The target is isoform 4 of NLR family CARD domain-containing protein 4.

Target sequence: MNFIKDNSRALIQRMGMTVIKQITDDLFVWNVLNREEVNIICCEKVEQDAARGIIHMILKKGSESCNLFLKSLKEWNYPLFQDLNGQSLLTA

Starting antibody Fv, numbered sequentially along each chain: VH: EVQLQESGPGLVQPSQSLSITCTVSGFSLDGYIIHWVRQSPGKGLEWLGVIRSDDFANYNAAFISRLSISKDNSKSQVFFKMNSLQTNDTAIYFCVRSVGPRRAMDYWGQGTLVTVSA VL: DVLMTQTPLSLPVSLGDQASISCRSSQTLLGWSGYNYLEWYLQKPGQSPKLLIYKASNRASGVPDRFSGSGSGTDFTLKISRVEAADLGVYYCFQSSQGPFTFGGGTKLEIK

In silico complex, binder last:
Amino acid sequence: MNFIKDNSRALIQRMGMTVIKQITDDLFVWNVLNREEVNIICCEKVEQDAARGIIHMILKKGSESCNLFLKSLKEWNYPLFQDLNGQSLLTA
Amino acid sequence: EVQLQESGPGLVQPSQSLSITCTVSGFSLDGYIIHWVRQSPGKGLEWLGVIRSDDFANYNAAFISRLSISKDNSKSQVFFKMNSLQTNDTAIYFCVRSVGPRRAMDYWGQGTLVTVSA
Amino acid sequence: DVLMTQTPLSLPVSLGDQASISCRSSQTLLGWSGYNYLEWYLQKPGQSPKLLIYKASNRASGVPDRFSGSGSGTDFTLKISRVEAADLGVYYCFQSSQGPFTFGGGTKLEIK
């Protein structure tokens, strides 16, 4: 949950449309997003708005939903996760 | 070589619990999803649920009240437990590997026959 | 639940024939990704199922090119261009577009 909050701007900017679509399919199949929520995300014409929608929805749904999002992100864009996780660990 | 091997009790009496252990080799559980599927003459192939690489399980709603899936990555083992068995739970039970939630089930165990008989 | 309907239930062939197996789903299997969450499996007698096709049309590793999958949405087809003895068994389609994941009832490919 904190990882997503701390990195939300970077995630919105850098996930990419292909990854956003794959993550959305995963969140639906595992019952994090319902059909209406998926339809809202899929209607966004700008990829950053779709990513923002996903992040706001999962943050409202709690830590279990956020954990699934992170596992889906690791599956489809591990380099992005690794980069953001490494930046968070370098606080000195 | 990727392998999955189910080990189960063979025979179970009605109302008792079923426990099956899936032992894997040739890959690490923390990178893969393990599905459970059963095959019976009356219902064919049925998907029962998964344990994901992040340790969360998802269950078929028809079984969620009596099914539990867990794992121990350090032992390369996945544990399947189903309560309140009846005769129509007689089936061959498989553990099956996939990579990622949408990836195909690429390696199947050989299956273990479980017979529920009074 | 997504109902998966396979036709025919039994498909007798002569060796060397083309075979065609249909799978229809009660709901679309097409995700926002453009990915059809549809797979084909072959179960030979006495064996576990083996993956043939994933994403509706992609052959799994080691699967001969005489196997081809096609279709999108709710209507899918598996074709075998030249049936060999090793191809005999029961073919199953499978969807993972939404839970619970479901299999078709199977199509038995057998010699005339």
């Amino acid at each position: 949950m904190n990882f997503i909050k701390d990195n939300s701007r970077a995630l919105i900017q850098r996930m990419g449309m292909t990854v956003i679509k794959q993550i959305t399919d995963d969140l639906f199949v595992w019952n994090v997003l319902n059909r209406e929520e998926v339809n809202i995300i899929c209607c966004e014409k700008v990829e950053q708005d779709a990513a923002r929608g996903i992040i706001h929805m999962i943050l409202k749904k709690g830590s279990e939903s956020c954990n699934l999002f992170l596992k889906s992100l690791k599956e489809w864009n591990y380099p992005l996760f690794q980069d953001l996780n490494g930046q968070s660990l370098l606080t000195a | 070589e990727v392998q999955l091997q189910e080990s189960g009790p063979g025979l179970v009496q009605p109302s008792q619990s079923l426990s099956i252990t899936c032992t894997v080799s040739g890959f690490s559980l923390d990178g893969y999803i393990i599905h459970w599927v059963r095959q019976s003459p009356g219902k064919g192939l049925e998907w029962l649920g998964v344990i994901r690489s992040d340790d969360f399980a998802n269950y078929n709603a028809a079984f969620i009240s009596r099914l539990s899936i867990s794992k121990d990555n350090s032992k390369s083992q996945v544990f399947f437990k189903m309560n309140s068995l009846q005769t129509n739970d007689t089936a061959i039970y498989f553990c099956v590997r996939s990579v990622g939630p949408r990836r195909a089930m690429d390696y199947w165990g050989q299956g273990t026959l479980v017979t529920v008989s009074a | 639940d997504v109902l998966m309907t396979q036709t025919p239930l039994s498909l007798p062939v002569s060796l060397g024939d083309q075979a065609s197996i249909s799978c229809r789903s009660s709901q679309t299997l097409l995700g926002w990704s453009g990915y059809n969450y549809l797979e084909w499996y072959l179960q030979k007698p006495g064996q576990s199922p083996k993956l043939l096709i994933y994403k509706a049309s992609n052959r799994a590793s080691g699967v001969p090119d005489r196997f081809s999958g096609s279709g999108s949405g709710t209507d899918f087809t598996l074709k075998i261009s030249r049936v060999e003895a090793a191809d005999l068994g029961v073919y199953y389609c499978f969807q993972s577009s939404q839970g619970p994941f479901t299999f078709g009832g199977g199509t038995k490919l057998e010699i005339k």

All structures and outcomes here are computed rather than measured, so every effect on binding is a prediction.

## Light 101

With leucine in place of light Phe101, in CDR-L3, the modelled interface improves. Phenylalanine touches the target's Val29 and Trp30, whereas leucine rests on Trp30 alone. Hydrogen bonds appear between the backbones of light Gly99 and target Val29, and between heavy Ser53 and target Lys71. The smaller side chain may let the loop settle closer, and this candidate becomes the current lead.

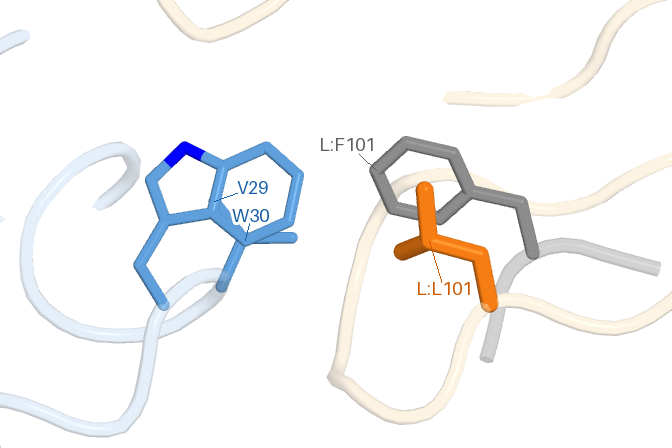
Leucine in place of light Phe101 near Val29 and Trp30, with the old side chain gray, the new one orange and target residues blue. Only one of the repeated predictions is pictured each time, with dashes for its possible hydrogen bonds; the description keeps to bonds found in a majority of the models.

## Light 31 and 96

Leucine in place of light Gly31 (CDR-L1), with isoleucine in place of light Ser96 (CDR-L3), comes out far behind in the prediction. The original residues only graze the target's Asp25 and Val29, respectively. Added bulk may crowd the interface, but the candidate cannot be placed reliably enough to tell.

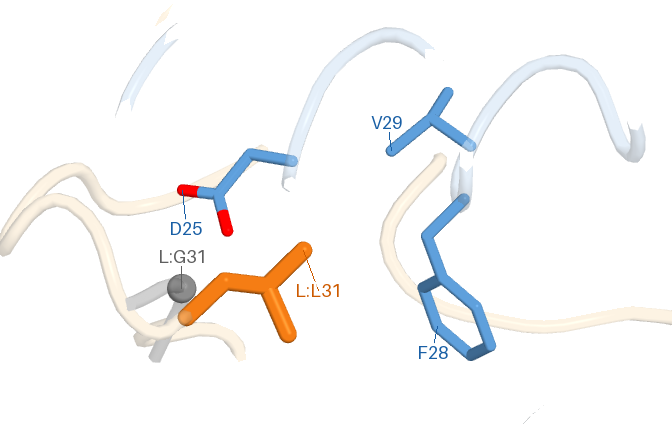
Leucine in place of light Gly31, with target Asp25, Phe28 and Val29.

## Heavy 33 and 57

Predicted affinity rises with aspartate in place of heavy Ile33 (CDR-H1) and proline in place of heavy Ala57 (CDR-H2). The contacts do not explain why: neither new residue touches the target consistently in this model, and alanine's faint contact with target Glu64 disappears. Both changes are carried forward, with their separate contributions unknown.

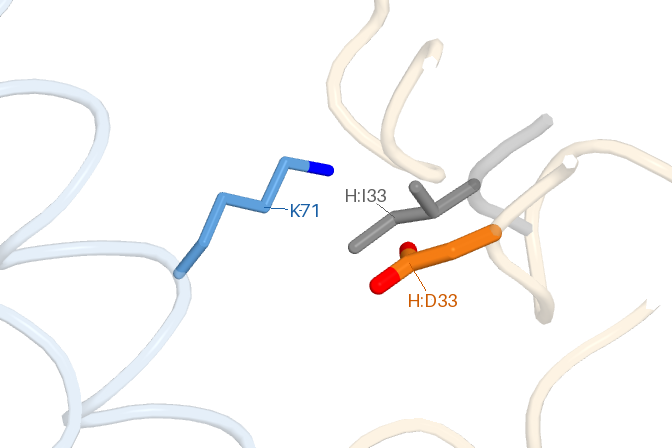
Aspartate in place of heavy Ile33, with target Lys71.

## Light 31

On its own, leucine in place of light Gly31 is far inferior by the score. It lies against the target's Asp25 and Phe28, but heavy Arg52 loses target Trp30. CDR-L1 may need glycine's small size or backbone freedom, and this change alone could account for the earlier pair's result.

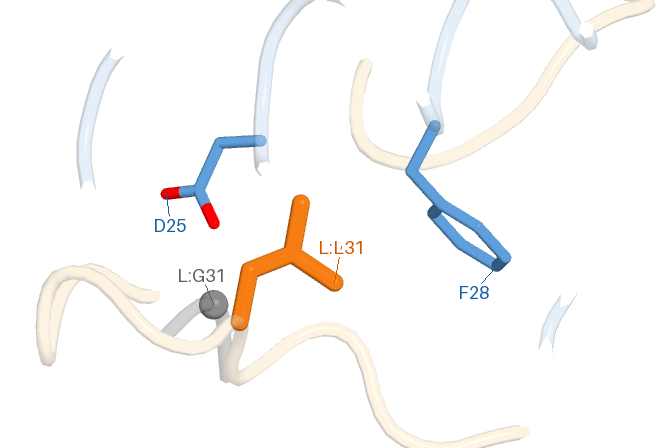
Leucine in place of light Gly31, beside target Asp25 and Phe28.

## Light 101 again

The modelled interface deteriorates sharply with tyrosine in place of light Leu101. Contact shifts from the target's Trp30 to Val29. Heavy Trp47 and Val50 also lose Trp30, although heavy Pro101 gains it. The large, hydroxyl-bearing ring probably disturbs the site that the chains form together around this tryptophan.

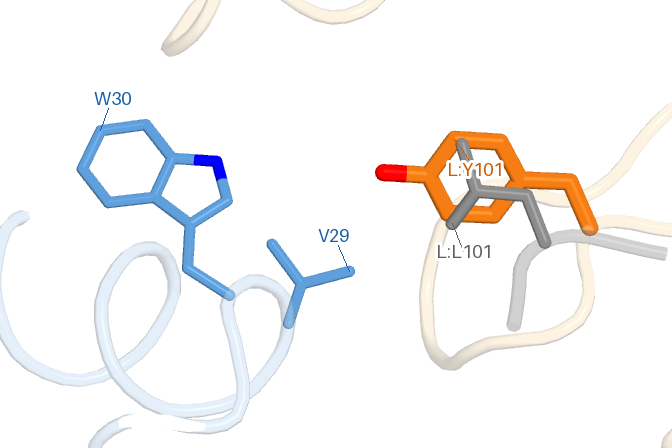
Tyrosine in place of light Leu101, with target Val29 and Trp30.

## Heavy 58 and 103

A candidate with isoleucine in place of heavy Asn58 (CDR-H2) and tryptophan in place of heavy Arg103 (CDR-H3) comes out behind in the prediction. Isoleucine keeps asparagine's contact with target Trp30. Tryptophan reaches target Trp76 but gives up arginine's salt bridge to Asp26 and its contact with Val29. The lost charge pair is a plausible cause, though not isolated here.

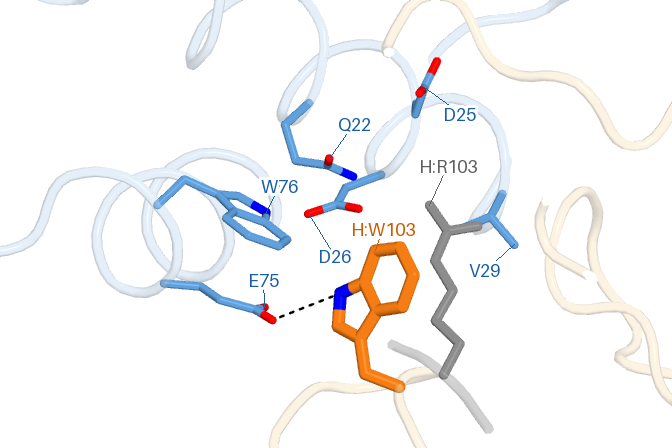
Tryptophan in place of heavy Arg103, with target residues including Asp26, Val29 and Trp76.

## Heavy 103

Predicted affinity falls steeply with glutamate in place of heavy Arg103. The bridge to target Asp26 is gone, and the new negative charge sits near target Glu75. Heavy Arg52 and Asp54 also lose contacts. Both replacements at 103 suggest that this acidic patch favors a positive partner.

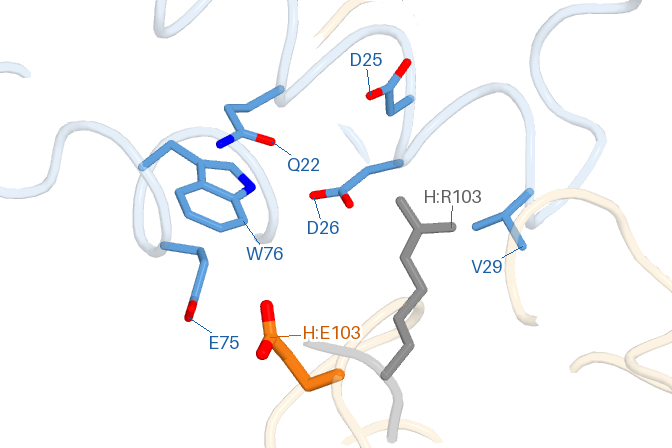
Glutamate in place of heavy Arg103, with target residues including Asp26 and Glu75.

## Light 33 and 101

Threonine in place of light Ser33 (CDR-L1), together with valine in place of light Leu101, is inferior by the score. Threonine preserves serine's hydrogen bonding to target Asp25 and adds contact with Lys21 and Gln22. Valine loses target Trp30 and only brushes Val29, so its shorter reach is the likelier, though unproven, cause.

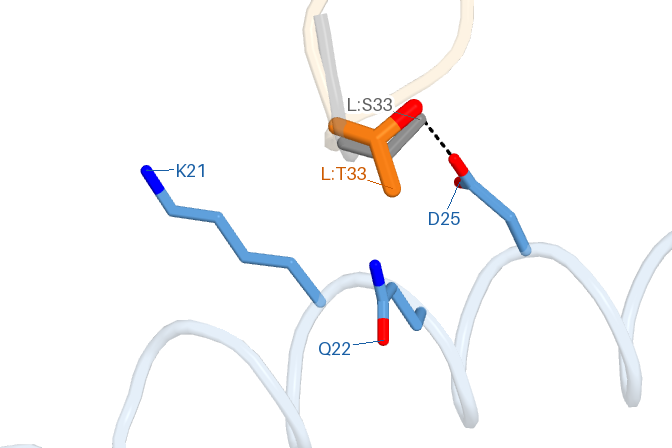
Threonine in place of light Ser33, with target Lys21, Gln22 and Asp25.

## Heavy 52 and light 98

Tryptophan in place of heavy Arg52 (CDR-H2) and tyrosine in place of light Gln98 (CDR-L3) leave predicted affinity about level. Tryptophan retains the target's Trp30 and Leu68 and adds Lys71, which heavy Asp54 loses. Tyrosine meets target Phe28, as glutamine does. The rings seem mostly to exchange or repeat contacts, and the current lead stands.

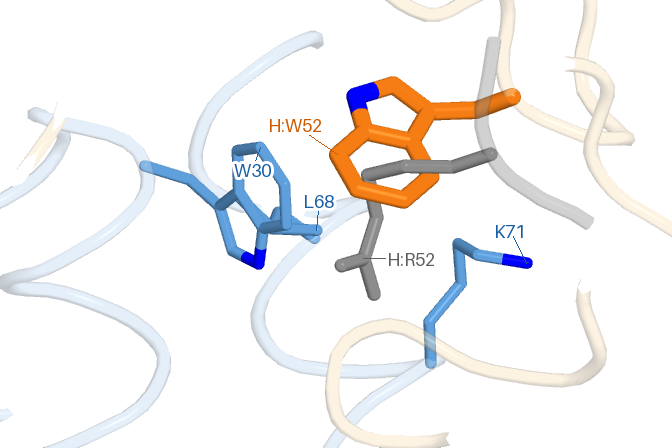
Tryptophan in place of heavy Arg52, with target Trp30, Leu68 and Lys71.

## Light 32 and 99

With glutamate in place of light Trp32 (CDR-L1) and methionine in place of light Gly99 (CDR-L3), the candidate comes out ahead in the prediction. Tryptophan covers a largely hydrophobic target patch including Met17, Ile20 and Ile41. Glutamate gives up much of this but keeps Lys21, Cys42 and the backbone hydrogen bond to Asp25, while adding Val38 and a salt bridge to Arg35.

Methionine trades glycine's backbone bond with target Val29 for contact with Trp30 and Asn31, while light Leu101 loosens from Trp30. Either the charge pair or the new packing could explain the gain, and both changes enter the current lead.

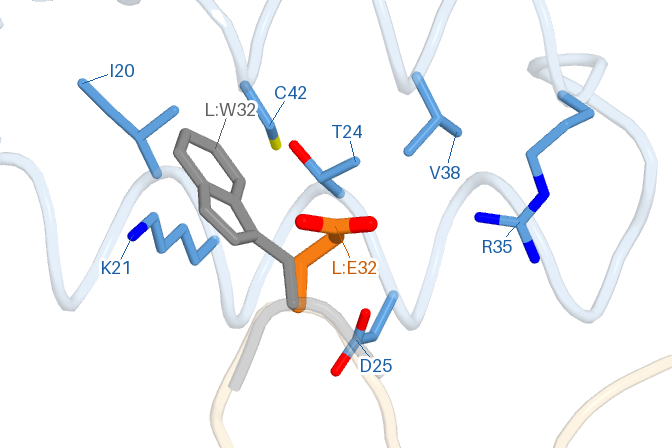
Glutamate in place of light Trp32, with target residues including Lys21, Asp25, Arg35, Val38 and Cys42.

## Light 35 and 99

The modelled interface is essentially unchanged by lysine in place of light Tyr35 (CDR-L1) and leucine in place of light Met99. Lysine exchanges tyrosine's contact with target Trp76 for a hydrogen bond to Gln22. Leucine keeps target Trp30 but not Asn31. Gains and losses may cancel, and neither change is kept.

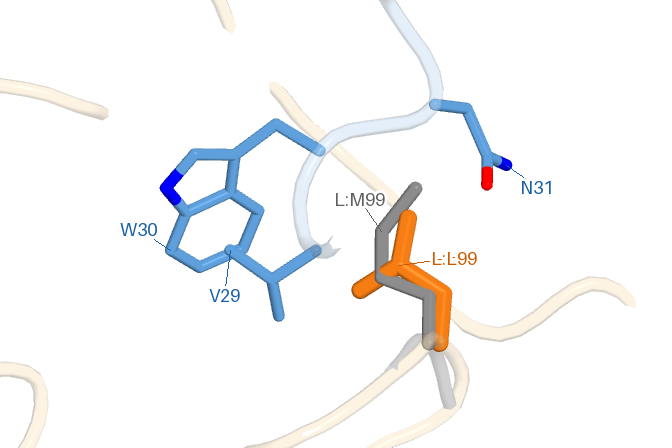
Leucine in place of light Met99, with target Val29, Trp30 and Asn31.

## Heavy 56 and light 37

Tryptophan in place of heavy Phe56 (CDR-H2), with arginine in place of light Tyr37 (CDR-L1), is much inferior by the score. Either ring at 56 lies against target Glu64. Arginine reaches the target's Val29 and forms a salt bridge with Asp26, but abandons tyrosine's packing and hydrogen bond with Asp25. That trade may be costly, though the larger ring could also contribute.

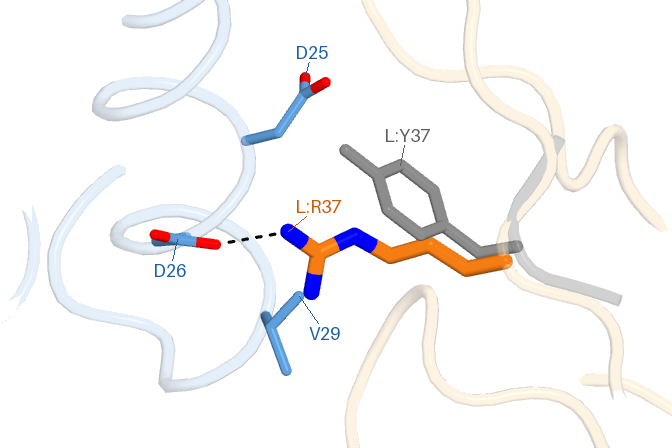
Arginine in place of light Tyr37, with target Asp25, Asp26 and Val29.

## Light 37 and 101

Predicted affinity falls markedly with phenylalanine in place of light Tyr37 and tyrosine in place of light Leu101. Phenylalanine still touches target Asp25 but has no hydroxyl to bond with it. Tyrosine again lies on target Val29, with heavy Trp47 and Val50 losing Trp30. Since that change is damaging by itself, the hydroxyl's value remains uncertain.

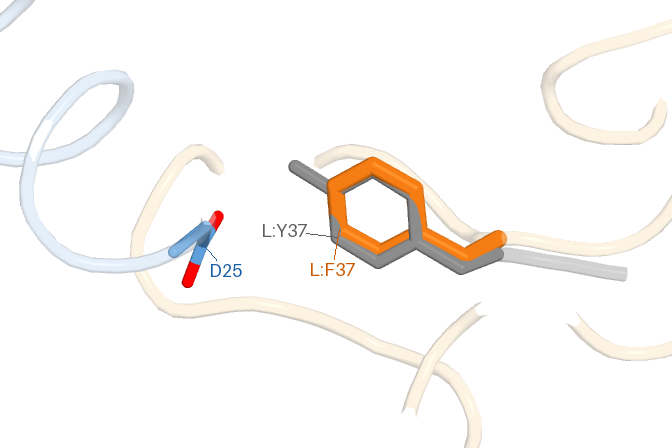
Phenylalanine in place of light Tyr37, beside target Asp25.

## Light 32 and 99 again

The modelled interface deteriorates with leucine in place of light Glu32 and asparagine in place of light Met99. Leucine keeps most of glutamate's contacts and adds target Thr24, but cannot pair with Arg35. Asparagine only skims the target's Val29, Trp30 and Asn31. Losing the salt bridge, methionine's packing or both could be responsible.

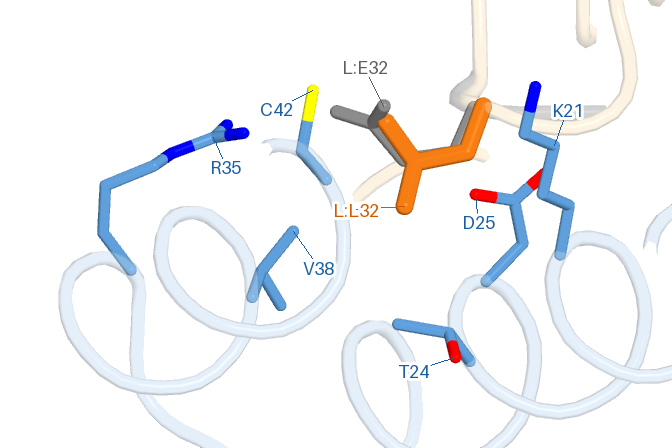
Leucine in place of light Glu32, with target residues including Thr24, Arg35 and Val38.

## Heavy 53

Valine in place of heavy Ser53, in CDR-H2, comes out behind in the prediction. It presses against target Lys71, which serine scarcely reaches, while heavy Asp54 loses that lysine and light Tyr35 loses target Trp76. Heavy Arg102 gains a salt bridge to target Glu75, apparently without compensating. A small polar residue may better suit the lysine's surroundings.

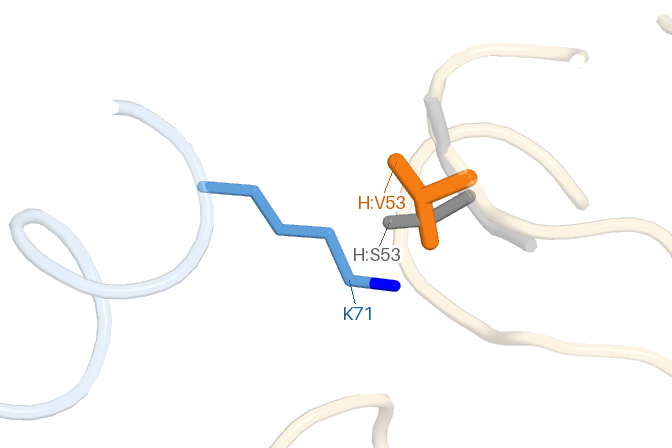
Valine in place of heavy Ser53, beside target Lys71.

## Light 33 and 101 again

With phenylalanine in place of light Ser33 and isoleucine in place of light Leu101, predicted affinity falls sharply. The model finds no dependable binding arrangement, so new contacts cannot be read. Phenylalanine lacks the hydroxyl that serine offers target Asp25 and may be too bulky, but isoleucine's part is unresolved.

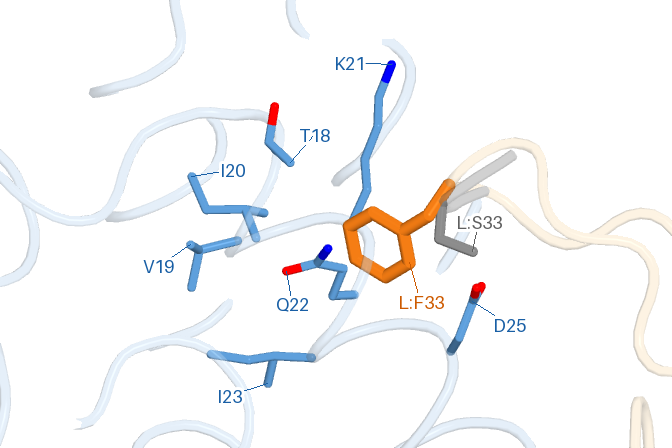
Phenylalanine in place of light Ser33, laid onto the earlier design's pose near target Lys21, Gln22 and Asp25.

## Light 35

Phenylalanine in place of light Tyr35 is about equal by the score. The ring keeps target Trp76 and adds Gln22, and heavy Arg102 pairs with target Glu75. The hydroxyl appears dispensable, but the current lead is retained.

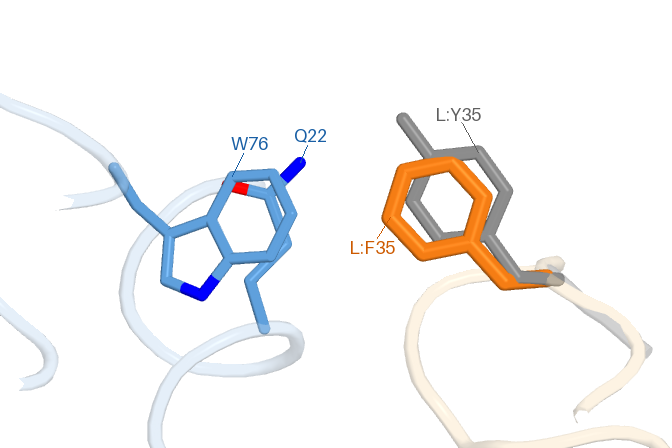
Phenylalanine in place of light Tyr35, with target Gln22 and Trp76.

## Heavy 53 and 56

Isoleucine in place of heavy Ser53, with tyrosine in place of heavy Phe56, comes out behind in the prediction. Tyrosine keeps the contact with target Glu64, while isoleucine lies against target Lys71. The result echoes valine's and suggests that branched hydrophobic residues suit position 53 poorly, although tyrosine may share the cost.

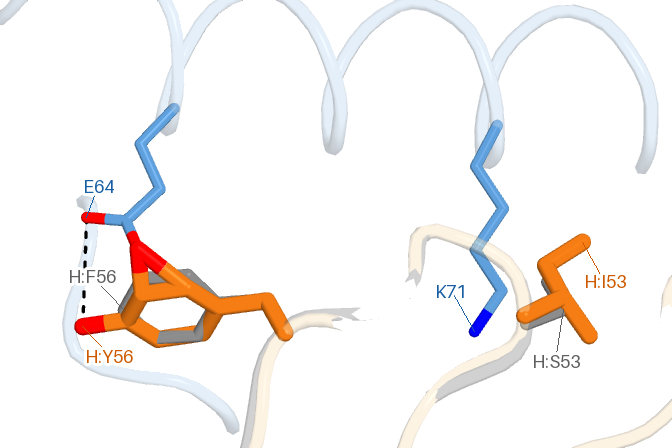
Tyrosine in place of heavy Phe56 and isoleucine in place of heavy Ser53, with target Glu64 and Lys71.

## What the predictions favor

The best design carries heavy Asp33 and Pro57 with light Glu32, Met99 and Leu101. Its interface is confidently modelled, and its predicted affinity is far above that of the start.

Final sequence: VH: EVQLQESGPGLVQPSQSLSITCTVSGFSLDGYDIHWVRQSPGKGLEWLGVIRSDDFPNYNAAFISRLSISKDNSKSQVFFKMNSLQTNDTAIYFCVRSVGPRRAMDYWGQGTLVTVSA VL: DVLMTQTPLSLPVSLGDQASISCRSSQTLLGESGYNYLEWYLQKPGQSPKLLIYKASNRASGVPDRFSGSGSGTDFTLKISRVEAADLGVYYCFQSSQMPLTFGGGTKLEIK

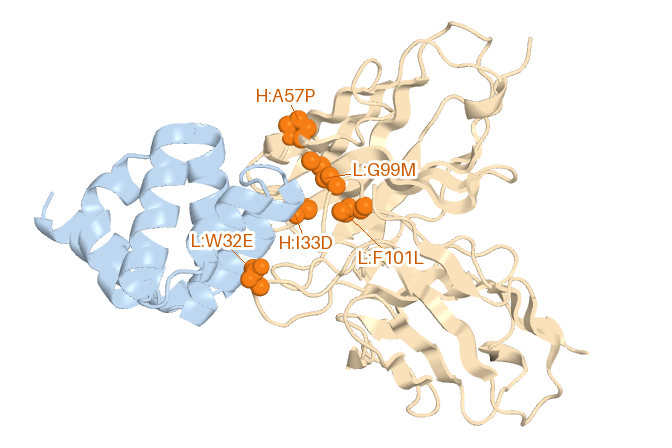
The final complex, with the target pale blue, the binder pale orange and side chains that differ from the start as orange spheres.

The predictions favor enclosing the target's Trp30 with heavy Trp47, Val50, Arg52 and Asn58 and a hydrophobic residue at light 99, with leucine nearby at light 101. Target Asp25 takes hydrogen bonds from the light 32 backbone and from light Ser33 and Tyr37, positions where hydroxyls appear well suited. Light 35 is more permissive.

Around these contacts, the models favor complementary charges: heavy Arg103 opposite target Asp26, light Glu32 opposite Arg35, and heavy Asp33, which in the final model forms a salt bridge with Lys71. They disfavor leucine for the glycine at light 31, tyrosine at light 101, an acid at heavy 103 and branched hydrophobic residues at heavy 53, even where such changes bring new contacts.